The target was a pentapeptide repeat-containing protein from Paenibacillus.

Target sequence: MLQDKEITVNELLGYIRSGQKNFCRIEVLDIGEVKGEVCDDIVFKECGMAVDFSGSSFRNAKFIDCNIKTCSFKNTDLTNAEFIGNGVCSVEFYNAQIEGILFQNNYWHGFELTQEDIMRMVREEFYVE

Starting antibody Fv, numbered sequentially along each chain: VH: QVQLQQSGAELVKPGASVKLSCKASGYNFISYASQWVKQRPGQGLEWIGEIVVLFLRTNYNQKFKGKATLTVDTSSSTAYMQLSSLTSEDSAVYYCANKKRFDEYWGQGTTLTVSS VL: DVVMTQTPLSLPVSLGDQASISCRSSQSLLDGYRSNDLHWYLQKPGQSPKLLIYKVSNRYSGVPDRFSGSGSGTDFTLKISRVEAEDLGVYFCSQDSYNPITFGGGTKLEIK

This is the structural model for those sequences.
Amino acid sequence: MLQDKEITVNELLGYIRSGQKNFCRIEVLDIGEVKGEVCDDIVFKECGMAVDFSGSSFRNAKFIDCNIKTCSFKNTDLTNAEFIGNGVCSVEFYNAQIEGILFQNNYWHGFELTQEDIMRMVREEFYVE
Amino acid sequence: QVQLQQSGAELVKPGASVKLSCKASGYNFISYASQWVKQRPGQGLEWIGEIVVLFLRTNYNQKFKGKATLTVDTSSSTAYMQLSSLTSEDSAVYYCANKKRFDEYWGQGTTLTVSS
Amino acid sequence: DVVMTQTPLSLPVSLGDQASISCRSSQSLLDGYRSNDLHWYLQKPGQSPKLLIYKVSNRYSGVPDRFSGSGSGTDFTLKISRVEAEDLGVYFCSQDSYNPITFGGGTKLEIK
């Protein structure tokens, strides 16, 4: 278990690639990309990050009590992932695979996003290129 | 070419209501949270609230509940803020801002003067 | 509400000087799932605020590298390594870790 650290995105990527699965009270200080990576079964608890995870796999992953505002999960595999108790303002889910996803107590500032809201977010491309 | 164009200056009497507008162009309006900020002369910035367009949900600073009402018209890509029961304390410049991740666009501001 | 306190309120400089602006929050912005959502804005006379630095240290698109941000928790700093004429105006810090979003009172960067 990695815990109680402030790290960069490059360090996060290194930990993920080395097989680290459990992150607790980790603050990712900078903004960057972890794209196309295999992050299956990863657990983030009480972590903070603003990472572009586009195209990565998060099967059975857990995000518990995290600040993931502005993260992107575009084109990710979130099969059976759990998002519980997170700050999710401006998170992207366009074209994510969400079969079996558990989405509870996630907040966009002063209101909670529901399971129906996530299904809408998967269909809506937020950035027009 | 991304723009937020706000409605023109308003001079109104105490007790009236006013509706300010903020028209977006050059991007996908529904993907942004539309926010409003008040700035009185010589004072800092106060966040009034937001409407998250995708969900049509509002989040108000408690200080402005009952004063401000936020709405949108998605067909015209326009956000609105209605201010009610106007007093001299409402005289300010009002900005709209549209925010999504690290994209952030501000309107030019609308001056509201509440005068007898 | 989280109170953001900026110092100094006025910062007179000569062009080419270094400048440093402090922002302190009444509550830690690194608490539970909160992770330093602290931003800096510049407002020039007659203009709207413009985002300068987001999430403590990340420069917004088009912002020169003479601007840098640092800090964590309750204490944050914006630095300008060599002040240019285009940098003059009022700087605001802002937090959005807590609802409602709040702003500092501003720091006016001006010529001596």
């Amino acid at each position: 278990m990695l815990q109680d650290k402030e790290i960069t995105v490059n360090e996060l990527l290194g930990y993920i690639r080395s097989g680290q699965k459990n992150f607790c009270r980790i603050e990712v200080l900078d903004i960057g990309e972890v794209k196309g990576e295999v992050c299956d079964d990863i657990v983030f608890k009480e972590c903070g990050m603003a990472v572009d995870f586009s195209g990565s796999s998060f099967r059975n992953a857990k995000f518990i009590d995290c600040n993931i505002k502005t993260c992107s999960f575009k084109n990710t595999d979130l099969t059976n992932a759990e998002f519980i108790g997170n700050g999710v303002c401006s998170v992207e889910f366009y074209n994510a695979q969400i079969e079996g996803i558990l989405f509870q107590n996630n907040y966009w500032h002063g209101f909670e996003l529901t399971q129906e809201d996530i299904m809408r977010m998967v269909r809506e491309e937020f950035y027009v290129e | 070419q991304v723009q937020l164009q706000q409605s023109g200056a308003e001079l109104v009497k105490p007790g009236a209501s006013v509706k300010l507008s903020c028209k977006a162009s050059g991007y996908n309006f529904i993907s942004y949270a539309s926010q409003w900020v008040k700035q009185r002369p010589g004072q800092g910035l106060e966040w009034i609230g937001e409407i998250v367009v995708l969900f049509l949900r509002t989040n108000y600073n408690q200080k402005f509940k009952g004063k401000a009402t936020l709405t949108v018209d998605t067909s015209s890509s326009t956000a609105y803020m209605q201010l009610s029961s106007l007093t001299s304390e409402d005289s300010a410049v009002y900005y709209c801002a549209n925010k999504k991740r690290f994209d952030e666009y501000w309107g030019q501001g609308t001056t509201l003067t509440v005068s007898s | 509400d989280v109170v953001m306190t900026q110092t100094p309120l006025s910062l007179p400089v000569s062009l080419g000087d270094q400048a440093s602006i402090s922002c302190r929050s009444s509550q830690s912005l690194l608490d539970g799932y909160r992770s330093n959502d602290l931003h800096w804005y510049l407002q020039k006379p007659g203009q709207s605020p413009k985002l300068l630095i987001y999430k403590v240290s990340n420069r917004y698109s088009g912002v020169p590298d003479r601007f840098s941000g640092s800090g964590s928790g309750t204490d944050f700093t914006l630095k300008i390594s060599r002040v240019e004429a285009e940098d003059l105006g009022v700087y605001f810090c802002s937090q959005d870790s807590y609802n409602p979003i709040t702003f500092g009172g501003g720091t006016k960067l001006e010529i001596k």

Every structure and outcome here was predicted by a model, not measured in an experiment.

## Round 1: Light-chain Ser35

The light-chain p.Ser35Glu variant, modelled with the target, seemed a weaker binder than the starting design, our first reference. Serine had hydrogen-bonded to target Glu27 and Asn67. Glutamate bonded to the backbone of target Met49 instead, but put its negative charge beside Glu27, which lost its salt bridge with light-chain Lys55. Repulsion was the likely cause, and serine stayed.

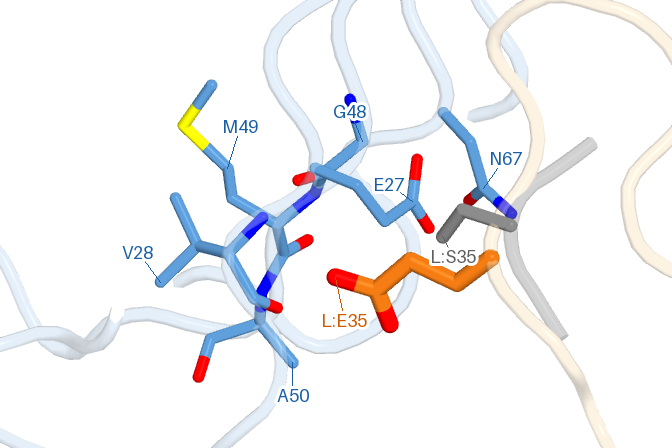
Light-chain p.Ser35Glu near target Glu27, Met49 and Asn67, with the old side chain gray, the new one orange and target residues blue. Dashes in these pictures mark polar contacts in a single prediction; only those that persist from model to model count as bonds in the text.

## Round 2: Heavy-chain Phe55

Consider heavy-chain p.Phe55Leu, which improved predicted binding and became the reference. In CDR-H2, phenylalanine had lain against target Trp108, Phe111, Leu113, Asp117 and Met121; leucine rested on Asp117 and Arg120. Elsewhere, heavy-chain Lys100 gained a salt bridge to target Glu92 and light-chain Ile101 met target His109, while heavy-chain Ser31 and Leu54 lost hydrogen bonds. Perhaps the smaller side chain let the antibody settle differently.

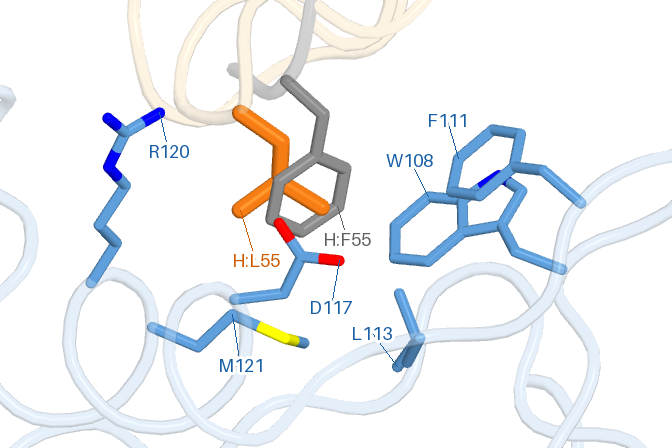
Heavy-chain p.Phe55Leu with target Trp108, Phe111, Asp117 and Arg120.

## Round 3: Both CDR1 loops

Relative to the reference, heavy-chain p.Ser31Gly with light-chain p.Gly32Lys and p.Tyr33Asn strengthened the modelled association, and all three were carried forward. Light-chain Lys32 reached target Glu46 and Asp65, acidic partners suited to lysine, where glycine had only brushed Asp65. Light-chain Asn33 traded tyrosine's contacts with target Asn86 and Gly87 for Asp65, Cys66 and a hydrogen bond to the Gly85 backbone. Heavy-chain position 31 stayed peripheral, though nearby Asn28 gained packing and a hydrogen bond with target Phe126. No single mutation could take the credit.

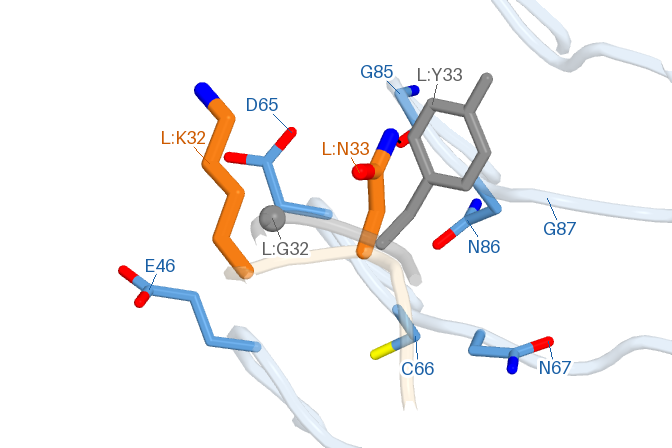
Light-chain p.Gly32Lys and p.Tyr33Asn with target Glu46, Asp65, Cys66 and Gly85.

## Round 4: Across the light chain

The binder bearing light-chain p.Arg34Ser, p.Asn58Phe and p.Asp96Ala was predicted to engage the target far less tightly than the reference. Before, light-chain Arg34 had grazed target Asn67, while light-chain Asn58 and Asp96 had hydrogen-bonded to target Leu29 and Lys69, respectively. The variant could not be placed reliably, so no new contacts explained the drop. It was set aside.

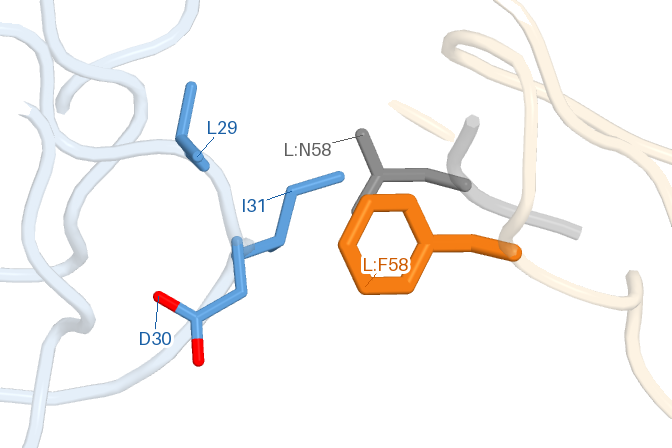
Light-chain p.Asn58Phe with target Leu29, Asp30 and Ile31.

## Round 5: CDR-H1 and CDR-H2

Modelled in complex, the heavy-chain p.Ile30Met, p.Gly31Ile and p.Glu50Asn variant appeared a much weaker binder and was dropped. Methionine lost the hold that isoleucine had on target Phe126, while the new isoleucine next door leaned on target Glu124. Asparagine, shorter and uncharged, gave up glutamate's hydrogen bond to target His109. Either loss might have mattered.

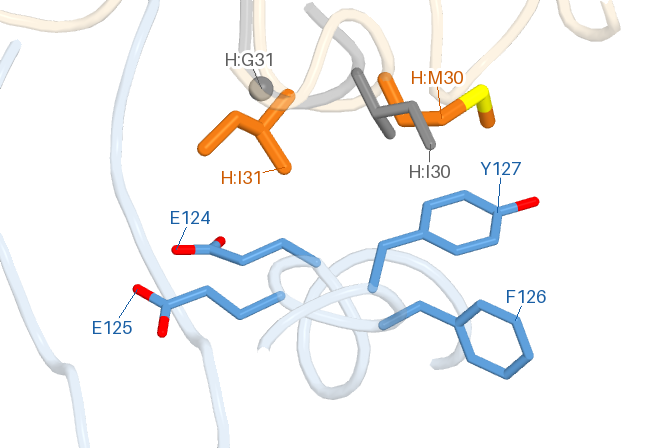
Heavy-chain p.Ile30Met and p.Gly31Ile with target Glu124 through Tyr127.

## Round 6: Three loops

Now consider heavy-chain p.Ile30Pro with light-chain p.Asn33His and p.Asn58Gly, which greatly worsened computed binding and were not kept. Histidine preserved the bond to target Gly85 and added a backbone bond with Asn67. But proline let go of target Phe126, glycine abandoned Leu29 and Ile31, and light-chain Lys32 slipped off target Asp65. Proline restricts a backbone and glycine loosens it, so loop shape may also have suffered.

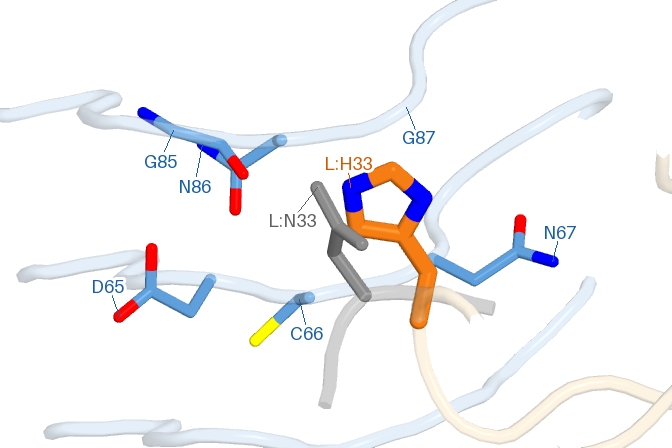
Light-chain p.Asn33His with target Cys66, Asn67, Gly85 and Gly87.

## Round 7: Light-chain Lys32

Relative to the reference, light-chain p.Lys32Phe weakened the predicted association. Lysine had lain against target Glu46 and Asp65, whereas phenylalanine found no lasting partner. Heavy-chain contacts with target Arg120 and Phe126 also diminished. The acidic patch apparently preferred a flexible, positive side chain, and lysine stayed.

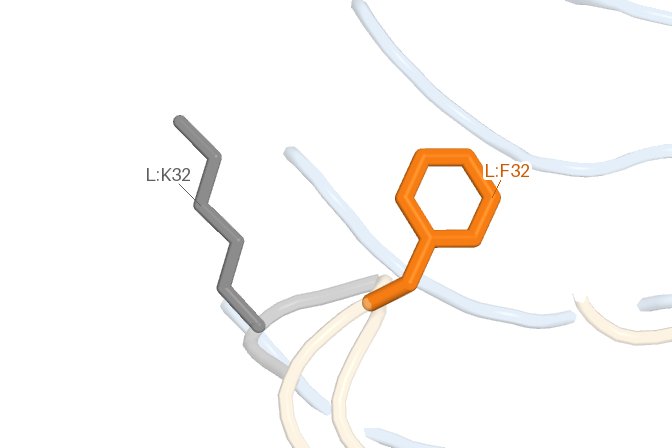
Light-chain p.Lys32Phe, with the old binder overlaid on the new pose and no target residue near enough to draw.

## Round 8: Heavy-chain Val52

The binder bearing heavy-chain p.Val52Leu engaged the target less tightly in the model, so valine remained. Both side chains sat against target Trp108 and Phe111. Other heavy-chain residues gained contacts with target Phe111 and Ser72, while heavy-chain Leu54 lost target Arg120. Extra bulk may have shifted the loop, but the contacts gave no clear explanation.

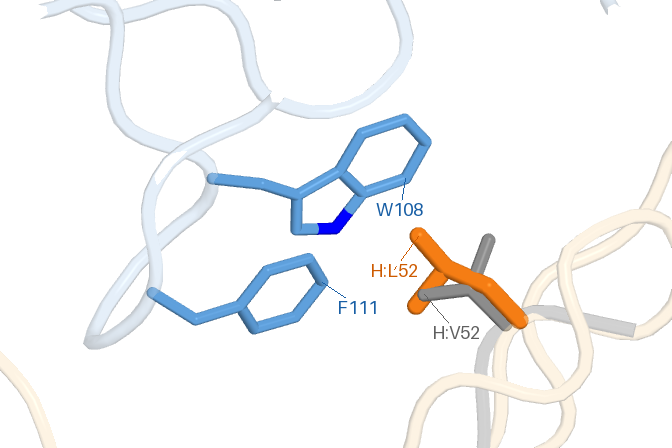
Heavy-chain p.Val52Leu with target Trp108 and Phe111.

## Round 9: Two tyrosines and a glutamate

The variant combining heavy-chain p.Gly31Tyr and p.Phe102Tyr with light-chain p.Asn58Glu was modelled as a far weaker binder and discarded. Heavy-chain Tyr31 gained a hydrogen bond to target Glu124, but heavy-chain Asn28 lost target Phe126. The other tyrosine kept phenylalanine's contacts with target Ile31 and Thr70, though not Ala50. Glutamate touched target Asp30 and Ile31 without asparagine's bond to Leu29. Their separate effects were unresolved.

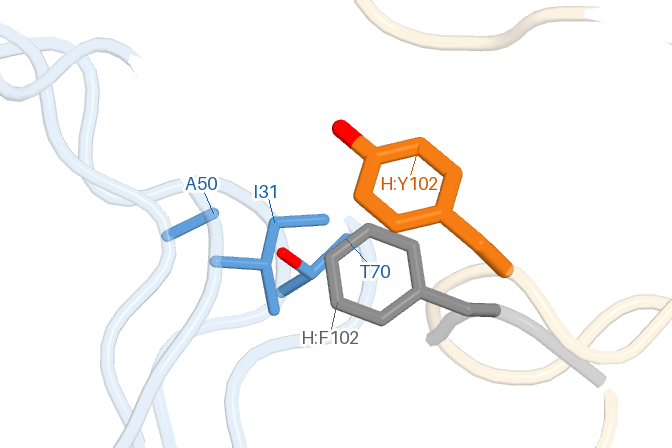
Heavy-chain p.Phe102Tyr with target Ile31, Ala50 and Thr70.

## Round 10: Light-chain Ile101

Take light-chain p.Ile101Met, which left predicted binding about the same. Isoleucine had touched target His109; methionine made no stable contact, while light-chain Ser35 gained a hydrogen bond to target Glu27. The lost contact was perhaps minor, or compensated. The reference stood.

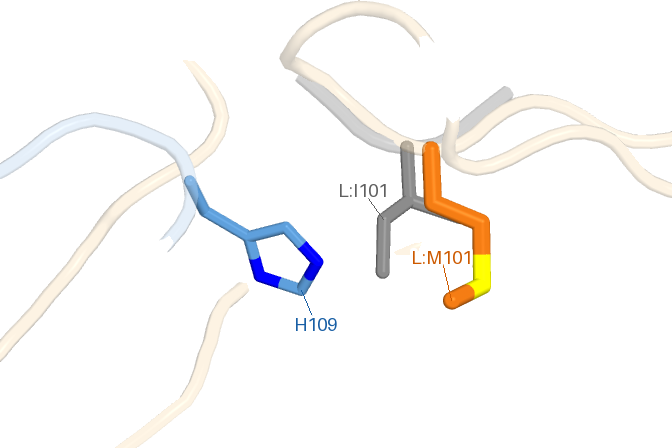
Light-chain p.Ile101Met with target His109.

## Round 11: Light-chain Asp96

Against the reference, light-chain p.Asp96Arg sharply weakened the computed association. Aspartate had hydrogen-bonded through its backbone to target Lys69. Arginine merely skimmed Lys69 and His109, and heavy-chain Glu50 lost its bond to that histidine. A long, positive side chain beside a lysine plausibly unsettled the region, so aspartate stayed.

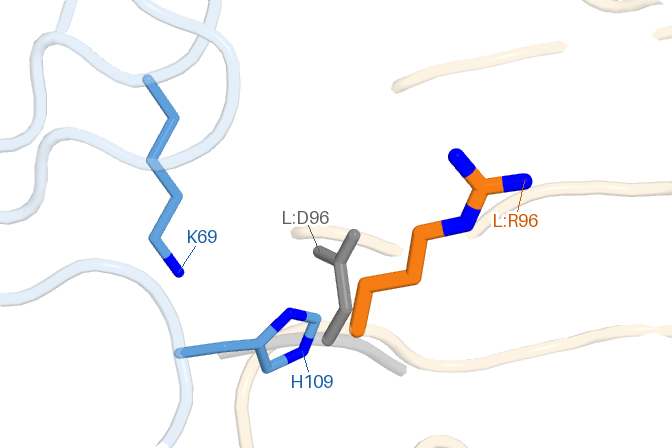
Light-chain p.Asp96Arg with target Lys69 and His109.

## Round 12: Along CDR-L1

The binder bearing light-chain p.Leu30Phe, p.Asn33Arg and p.Asp37Asn was expected to hold the target far less tightly and went no further. Phenylalanine, like leucine, met target Glu27. Arginine bonded to target Gly85 and Asn67 but lost the packing against Asp65 and Cys66. Neutralizing the aspartate removed a salt bridge to target Lys69 and a hydrogen bond to Asn67, a plausible cost that was never tested alone.

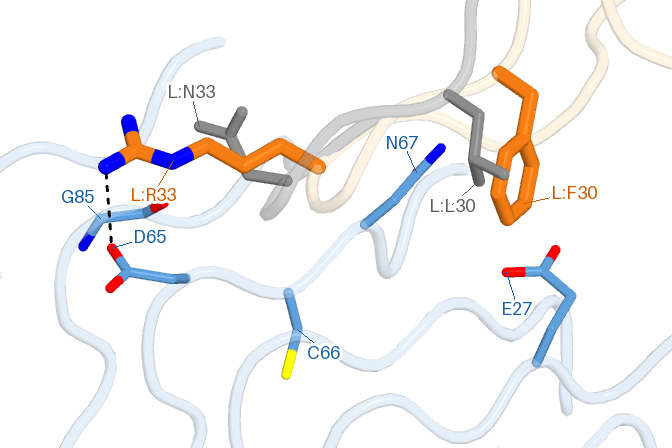
Light-chain p.Leu30Phe and p.Asn33Arg with target Glu27, Asp65, Asn67 and Gly85.

## Round 13: Heavy-chain Phe102

The heavy-chain p.Phe102Leu variant, modelled with the target, seemed a stronger binder and became the reference. This CDR-H3 leucine retained target Ile31 and Thr70 while giving up Ala50, and neighboring heavy-chain Arg101 newly reached target Asp52. Removing the ring may have let the loop fit more closely.

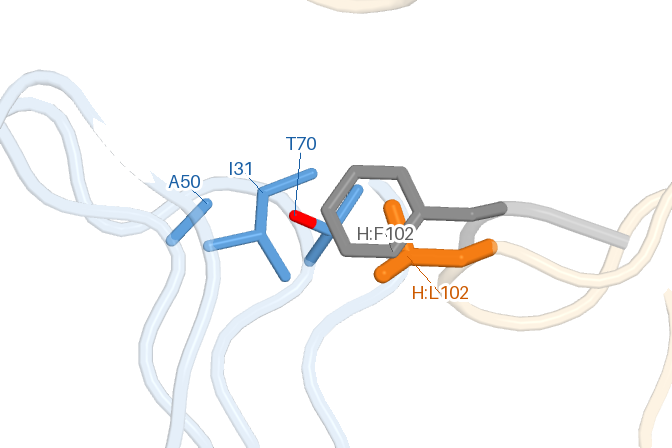
Heavy-chain p.Phe102Leu with target Ile31, Ala50 and Thr70.

## Round 14: Light-chain Asn58

Consider light-chain p.Asn58Met, which left computed binding essentially unchanged and was not adopted. In CDR-L2, asparagine had hydrogen-bonded to the backbone of target Leu29 and Ile31. Methionine instead spread across target Leu29, Asp30, Ile31 and Ala50, while heavy-chain salt bridges formed to target Glu92 and Asp52. Gains and losses apparently balanced.

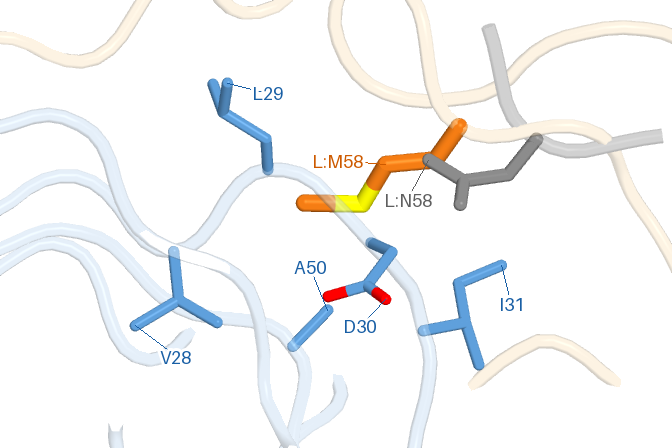
Light-chain p.Asn58Met with target Leu29, Asp30, Ile31 and Ala50.

## The design and its lessons

The best design came from round 13 and was predicted to bind far better than the start. It carried heavy-chain p.Ser31Gly, p.Phe55Leu and p.Phe102Leu, with light-chain p.Gly32Lys and p.Tyr33Asn.

Final sequence: VH: QVQLQQSGAELVKPGASVKLSCKASGYNFIGYASQWVKQRPGQGLEWIGEIVVLLLRTNYNQKFKGKATLTVDTSSSTAYMQLSSLTSEDSAVYYCANKKRLDEYWGQGTTLTVSS VL: DVVMTQTPLSLPVSLGDQASISCRSSQSLLDKNRSNDLHWYLQKPGQSPKLLIYKVSNRYSGVPDRFSGSGSGTDFTLKISRVEAEDLGVYFCSQDSYNPITFGGGTKLEIK

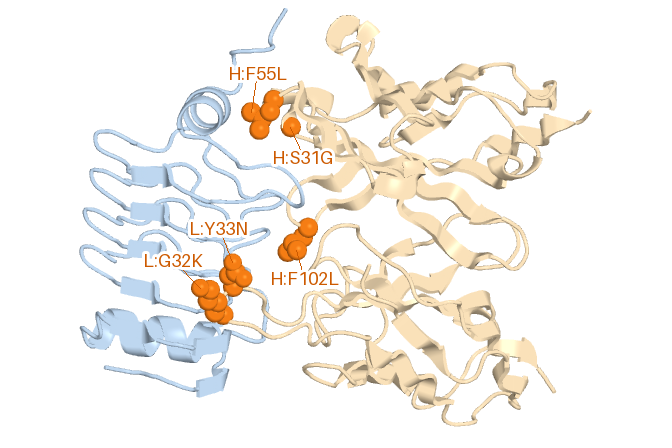
The final complex, with the target pale blue, the binder pale orange and side chains changed from the start as orange spheres.

So what did the predictions favor? On the heavy chain, they favored modestly sized aliphatic side chains: Val52 against target Trp108 and Phe111, Leu55 against the target helix bearing Asp117, Arg120 and Met121, and Leu102 against target Ile31 and Thr70. Around these, heavy-chain Glu50, Arg57 and Arg101 made polar links to target His109, Asp117 and Thr70, respectively.

On the light chain, they favored complementary charges and small polar groups: Lys32 at target Glu46 and Asp65, Asp37 and Asp96 near target Lys69, Ser35 at target Asn67, and Asn33 at target Gly85, though not all were tested singly. Light-chain positions 58 and 101 tolerated methionine without benefit.

The predictions argued against an acid beside target Glu27, a base beside target Lys69, phenylalanine in place of light-chain Lys32, and extra bulk at heavy-chain positions 52, 55 and 102. At those three, the smaller side chain fared better even when it touched less of the target.